The target is a DUF3244 domain-containing protein from Phocaeicola faecicola.

Target sequence: MKKQVLFSLLFSLLTLISADAQTFFTIENNWKNTSNKDRNSPLLSIEKGQLTISSDKTIEGLCIKIKDTTGHLISQEEICLAANSPHLIPTETLSPGKYLVEIRKGDNYILGYLEK

Starting nanobody, numbered sequentially: QVQLQESGGGLVQPGGSLRLSCAASGLTSGAKFRGWFRQAPGKEREFVAMISSNGSFTDYADSVKGRFTISRDNGKNTVYLQMDSLKPEDTAVYYCAATRDISGGWRNVEGYDSWGQGTQVTVSS

In silico complex, binder last:
């Protein structure tokens, strides 16, 4: 019993470590005023092993797409990103691999690389 | 449109090295993302490498990772492919490619809208 519970806890920890292994890299940021201190550009980061997006300003109609490296659409959502309220981008159902993350509002966009 | 010109192909022995160049001219604002593809006889054109507009992001096919290095000199509008430890299976026509936008993917031929005419690389003893 105790060995089996410890093994299950170790397996669960290894699973959490694998989930925390996902990495994100911004390939291109074509959002206006990305160098301004009062930024309009959303910020993507890994927070507690999860992909999040946040902004200093509310952004309505923000489109978030996850694609594979050949451009095949995997998931899509459209949100209102509230100022200073991070949104969790769902990645838990993705198979291990390489993905394009596209964040878009009109002509403004961010392209990112997610390795799961 | 963007015009792309490859150079640097040739015959090399296994284990040898070559450096390919791809110069862009014309409306080079359409050449933000640059890639290399290759096509062996009787096979489809396959992804080799890609580089982002400022060079900070690169991707490689598994078959060339660790042996090939993509780089760019934006002052010359030129992208390079350094090919080391060449193998007979690297024999192909190498094409450079360019696009303004990778939202259609970067590992597929359809993601690129400008292409060079190709340069032959032959790896043979």
């Amino acid at each position: 019993m105790k060995k089996q519970v410890l093994f299950s806890l170790l397996f669960s920890l290894l699973t959490l470590i694998s989930a925390d292994a996902q990495t994100f890299f911004t390939i291109e940021n074509n959002w206006k005023n990305t160098s301004n201190k009062d930024r309009n550009s959303p910020l993507l980061s890994i927070e507690k092993g999860q992909l999040t997006i946040s902004s200093d300003k509310t952004i309505e109609g923000l489109c978030i797409k996850i694609k594979d490296t050949t451009g095949h659409l995997i998931s899509q959502e459209e949100i209102c990103l509230a100022a200073n309220s991070p949104h969790l981008i769902p990645t838990e159902t993705l198979s291990p691999g390489k993905y394009l993350v596209e964040i878009r509002k009109g002509d403004n966009y961010i392209l990112g690389y997610l390795e799961k | 449109q963007v015009q792309l010109q490859e150079s640097g192909g040739g015959l090399v022995q296994p284990g040898g090295s070559l450096r390919l160049s791809c110069a862009a001219s014309g409306l080079t604002s359409g050449a933000k993302f640059r890639g290399w593809f290759r096509q062996a006889p009787g096979k489809e054109r396959e992804f080799v490498a890609m580089i982002s507009s400022n060079g900070s992001f690169t991707d490689y096919a598994d078959s060339v990772k660790g042996r090939f290095t993509i780089s760019r000199d934006n002052g010359k509008n030129t992208v390079y492919l350094q090919m080391d430890s060449l193998k007979p299976e690297d024999t192909a026509v190498y094409y450079c490619a360019a696009t303004r936008d990778i939202s259609g993917g970067w590992r597929n031929v359809e993601g690129y809208d400008s292409w060079g005419q190709g340069t032959q690389v032959t790896v043979s003893s």

All structures and outcomes here are computed rather than measured.

The first variant swaps K to S at position 32 in CDR1, plus S to T at 52 and S to G at 56 in CDR2. K32 forms a salt bridge with target E28, while S52 and S56 graze target I27 and F25. The model says these swaps weaken the interface. T52 still grazes I27, and S32 and G56 make no lasting contact. The lost bridge is a plausible cause, though no swap is isolated.

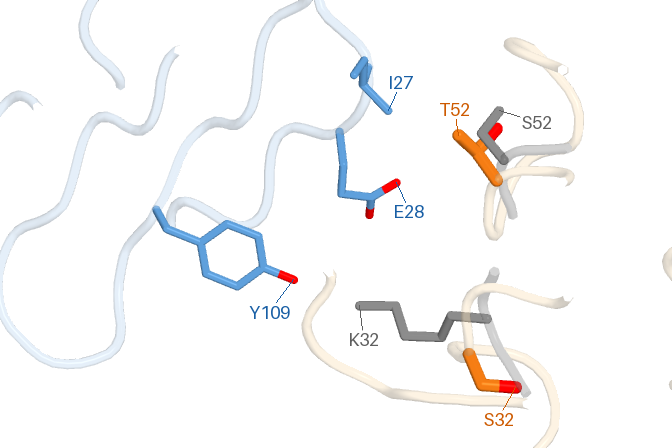
K to S at 32 and S to T at 52 near target I27, E28 and Y109, with old side chains gray, new ones orange and the target blue. Dashes in these pictures mark polar contacts in a single prediction; the text goes by what most predictions agree on, which may be fewer bonds.

The starting design next takes I to P at position 102 in CDR3, where isoleucine rests against target I27 and L111. Once proline is introduced, the predicted interaction weakens. P102 reaches only L111, so its compact ring probably covers less of this hydrophobic patch.

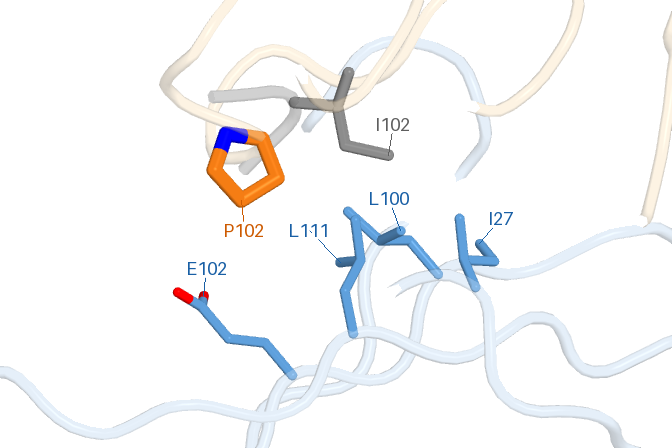
I to P at 102, with target I27, L100, E102 and L111.

W to Y at position 106 replaces a CDR3 tryptophan that contacts target I27, T69, L100 and Y113 and shares a backbone hydrogen bond with T69. The predicted outcome for binding is an improvement, and this becomes the running best. Y106 keeps the bond and the packing against T69 and L100. The smaller ring may fit more easily, but the contacts alone do not explain the gain.

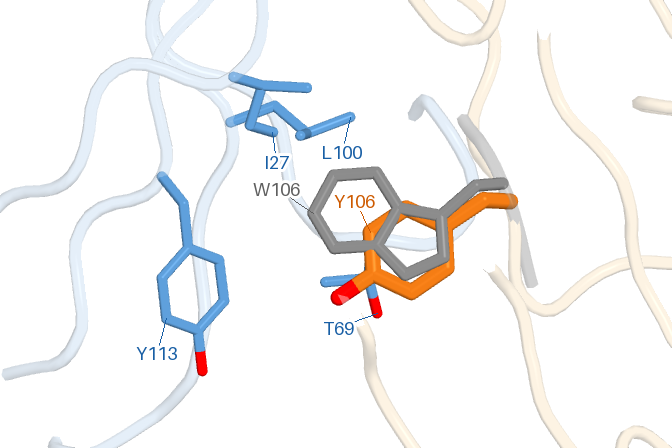
W to Y at 106, with target I27, T69, L100 and Y113.

Y to H at position 106 changes that same ring beside target T69 and L100. Should the binder carry histidine, its affinity is expected to fall sharply, so Y106 stays. H106 keeps the T69 contacts but meets target Y113 instead of L100. A smaller, more polar ring may be a poor partner for the leucine.

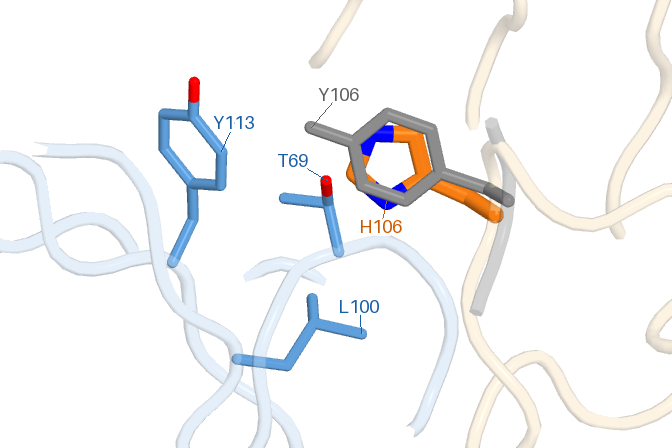
Y to H at 106, with target T69, L100 and Y113.

Another variant combines S to Y at position 56, F to W at 57 and S to Y at 103. S56 skims target F25, F57 lies against target F25, I27 and Y113, and the S103 backbone hydrogen-bonds to target K67. With these swaps, modelled binding appears greatly diminished. The binder cannot be placed reliably, so crowding by the larger side chains is only a guess.

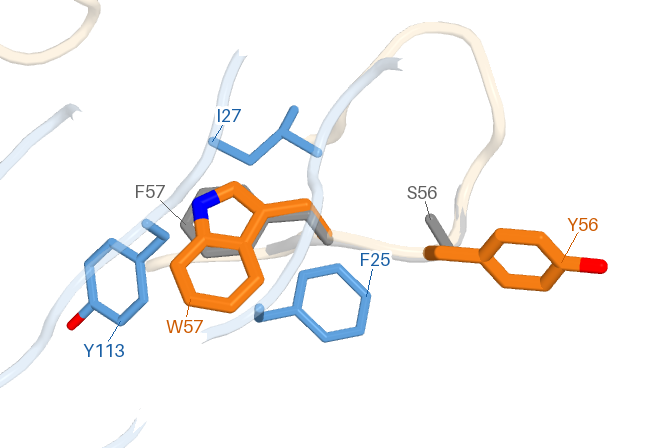
F to W at 57 and S to Y at 56, laid onto the earlier pose, with target F25, I27 and Y113.

Next come F to W at position 33, G to I at 104 and Y to N at 106. F33 in CDR1 contacts target I27 and E28, G104 brushes target T70 and G71, and Y106 sits against target T69 and L100. The model says the interface becomes much weaker. No dependable pose emerges. Losing the ring at 106 may contribute, given the histidine result.

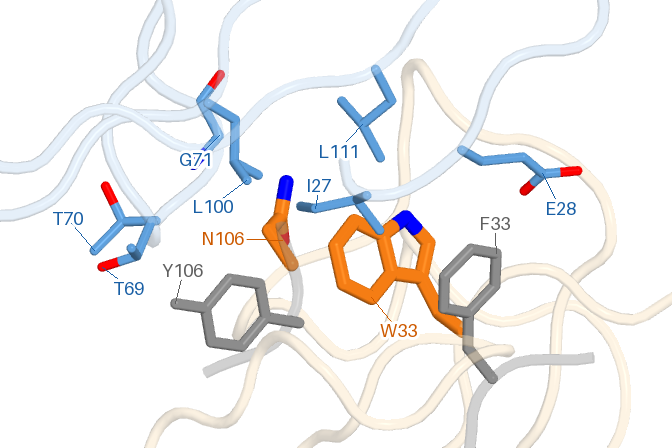
Y to N at 106 and F to W at 33, with target I27, E28, T69, T70, G71, L100 and L111.

F to E at position 57 comes with S to D at 103 and R to Q at 107. F57 covers target F25, I27 and Y113, S103 bonds to target K67, and R107 holds target T69 near the like-charged target K98. Once these are introduced, the computed interaction weakens greatly. D103 gains a salt bridge with K67, Q107 adds a hydrogen bond to T69, and binder K32 packs more widely. However, binder E57 and I102 lose I27, and binder F33 loses target E28. The new polar contacts seemingly cannot replace the lost packing.

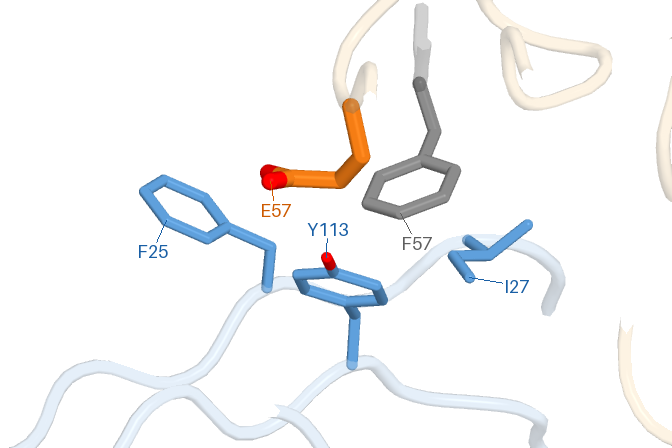
F to E at 57, with target F25, I27 and Y113.

The next swaps are K to I at position 32, F to W at 33 and R to E at 107. K32 pairs with target E28, F33 touches target I27 and E28, and R107 lies on target T69. The predicted outcome is about the same binding, and the running best stands. The salt bridge goes, and binder I102 loses target I27 and L111. W33 covers both and hydrogen-bonds to E28, while E107 adds a hydrogen bond to T69. Gains and losses may cancel.

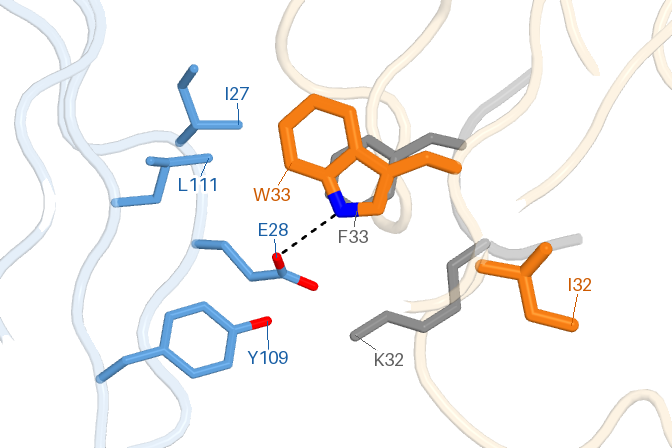
F to W at 33 and K to I at 32, with target I27, E28, Y109 and L111.

F to P at position 57, S to A at 103 and Y to S at 106 alter the residues facing the target's F25 patch, its K67, and its T69 and L100, respectively. Should the binder carry them, its predicted affinity drops steeply. There is no trustworthy pose to inspect, but removing both aromatic rings probably costs substantial packing.

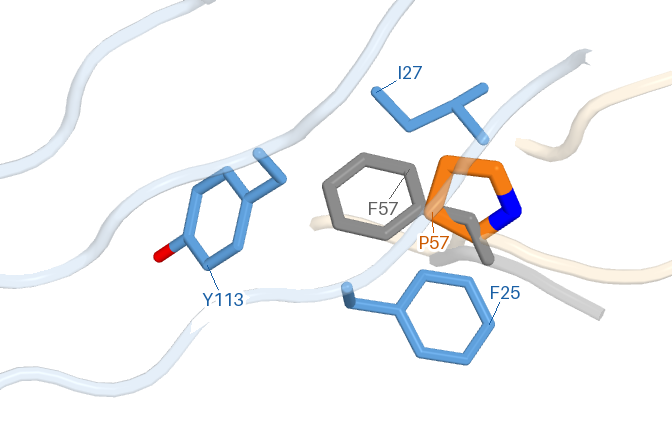
F to P at 57, laid onto the earlier pose, with target F25, I27 and Y113.

R to L at position 107 replaces the arginine that rests on target T69, bonds to its backbone and lies near target K98. In the presence of leucine, modelled binding appears diminished. L107 keeps the T69 contacts and adds target T70, but binder F33 trades target E28 for L111, and binder I102 trades target I27 for Y109. This rearrangement may outweigh any relief of charge repulsion.

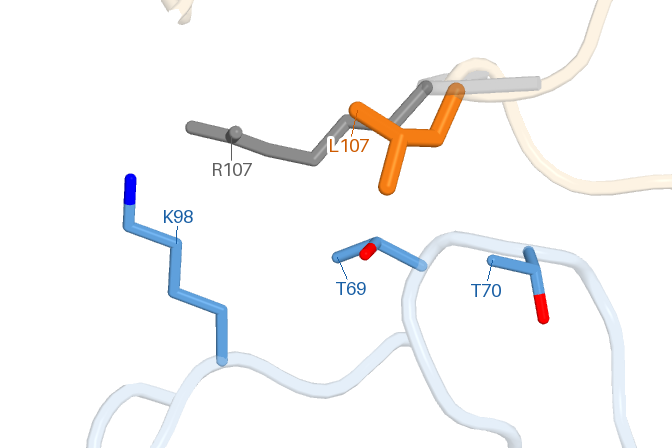
R to L at 107, with target T69, T70 and K98.

S to N at position 52, S to T at 56 and S to R at 103 follow. S52 and S56 lightly touch target I27 and F25, and S103 bonds through its backbone to target K67. The model says the interface strengthens, and all three swaps join Y106 in the running best. N52 hydrogen-bonds to the I27 backbone and T56 changes little, while binder F33 loses I27. R103 keeps the K67 bond and stretches across target E102, Y109 and L111. The new bond, the wider packing or both could be responsible.

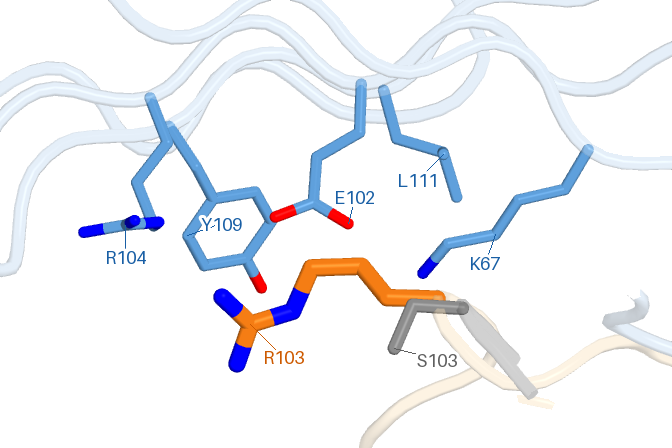
S to R at 103, with target K67, E102, R104, Y109 and L111.

F to D at position 57 puts a short acid where the ring meets target F25, I27 and Y113. Once it is introduced, the predicted interaction weakens severely. D57 forms a salt bridge with target K98, but the binder shifts: its K32 and F33 leave target E28, and its N52 loses the I27 bond. This suggests that F57 anchors the binder's orientation.

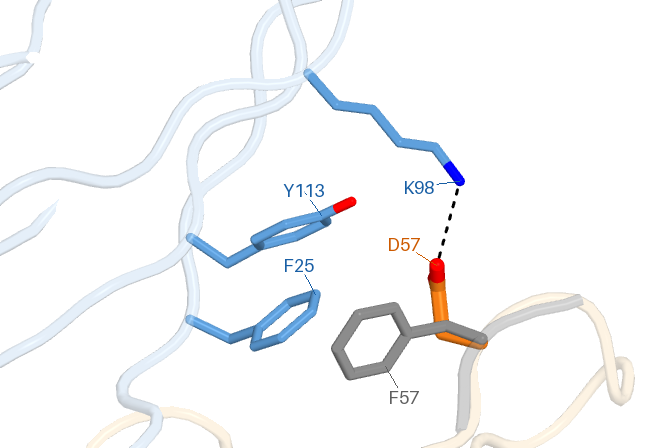
F to D at 57, with the old binder laid onto the new pose beside target F25, K98 and Y113.

A further variant has N to Y at position 52, D to G at 59 and N to T at 108. N52 bonds to target I27, D59 forms a salt bridge with target K98, and N108 leans on target T70. The computed outcome for binding is a large decline. The pose is too uncertain to read, though giving up the bond and the bridge could both matter.

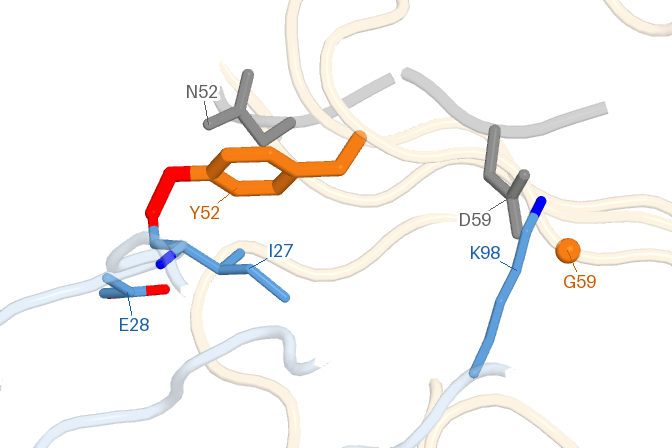
N to Y at 52 and D to G at 59, with target I27, E28 and K98.

F to N at position 33 accompanies I to Y at 102 and G to L at 105. F33 touches target E28, I102 covers target I27 and L111, and G105 skirts target T69, T70, G71 and L100. Should the binder carry this set, its affinity is expected to fall a long way. N33 only grazes E28, Y102 keeps just L111, and L105 presses on G71. Hydrogen bonds appear elsewhere, but binder K32 loses its bridge and binder R103 loses target E102 and Y109. Added bulk may unseat CDR3.

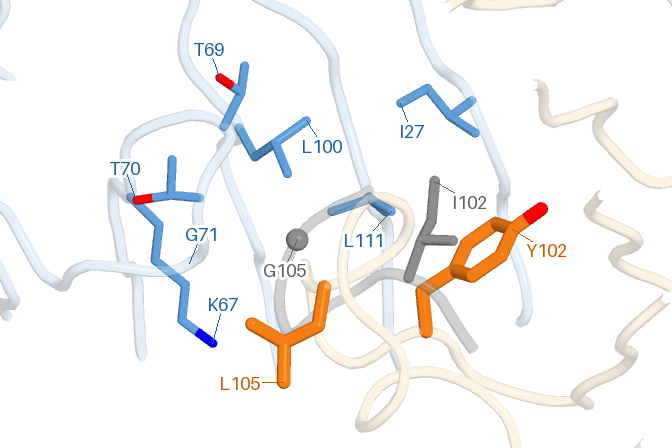
I to Y at 102 and G to L at 105, with target I27, K67, T69, T70, G71, L100 and L111.

F to Y at position 33, D to F at 59 and R to K at 107 change the partners of target E28, K98 and T69, respectively. In their presence, predicted binding appears much reduced. The binder moves, and Y33 meets target I27 and hydrogen-bonds to E28. F59 lies against target K98 and Y113 without a salt bridge, and K107 touches T69 without the backbone bond. Those lost links may help hold the binder in register.

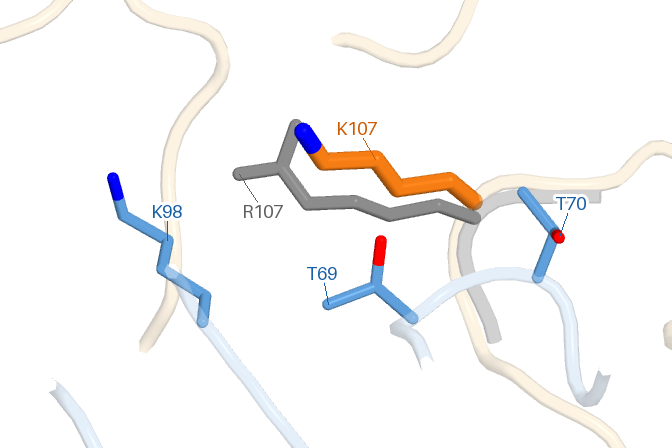
R to K at 107, with target T69, T70 and K98.

F to Y at position 57 adds a hydroxyl to the ring lying on target F25, I27 and Y113. The model says this greatly weakens the interface. Y57 keeps the same partners and binder R107 gains a hydrogen bond to target T69, so the contacts do not explain the drop. The patch may tolerate polar groups poorly, which would also fit the aspartate and glutamate variants.

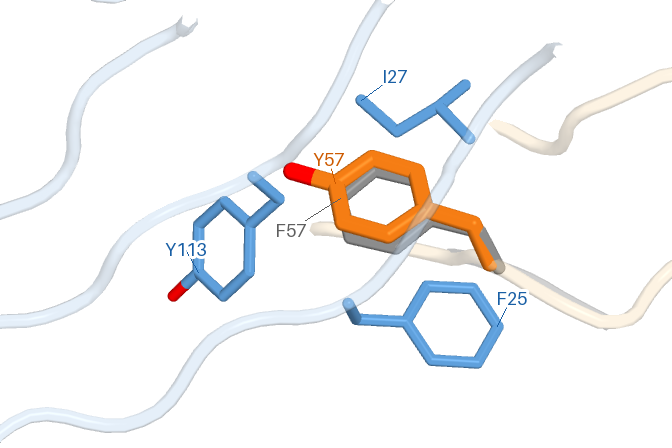
F to Y at 57, with target F25, I27 and Y113.

The best design overall carries S to N at position 52, S to T at 56, S to R at 103 and W to Y at 106. Its interface is confidently modelled and predicted to be far better than the starting one.

Final sequence: QVQLQESGGGLVQPGGSLRLSCAASGLTSGAKFRGWFRQAPGKEREFVAMINSNGTFTDYADSVKGRFTISRDNGKNTVYLQMDSLKPEDTAVYYCAATRDIRGGYRNVEGYDSWGQGTQVTVSS

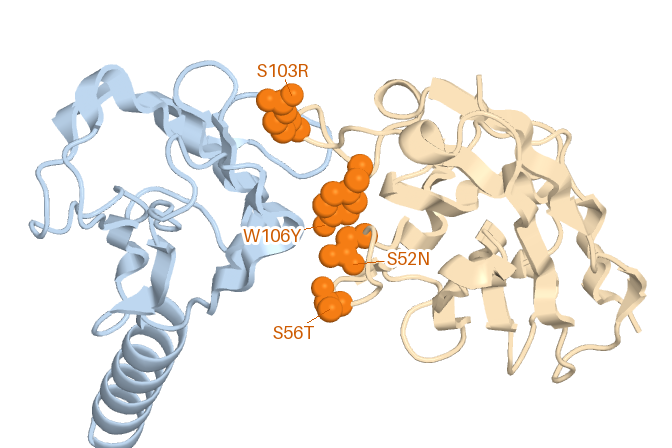
The final complex, with the target pale blue, the binder pale orange and side chains that differ from the start as orange spheres.

The predictions favor a binder that covers the target's hydrophobic strand residues F25, I27, L100, L111 and Y113. Single swaps give the clearest preferences: phenylalanine at binder position 57, tyrosine at 106 and isoleucine over proline at 102. Arginine is preferred to leucine at 107 despite nearby target K98, and the backbones of 106 and 107 both bond to target T69.

Combined swaps support, less directly, a long side chain such as arginine at 103, a hydrogen-bonding asparagine at 52, and binder K32 and D59 opposite target E28 and K98, although loss of the K32 bridge can apparently be offset. The predictions argue against acids or a hydroxyl at 57, smaller polar residues at 106, added bulk at 102 and 105 together, and gaining a salt bridge at the expense of hydrophobic packing.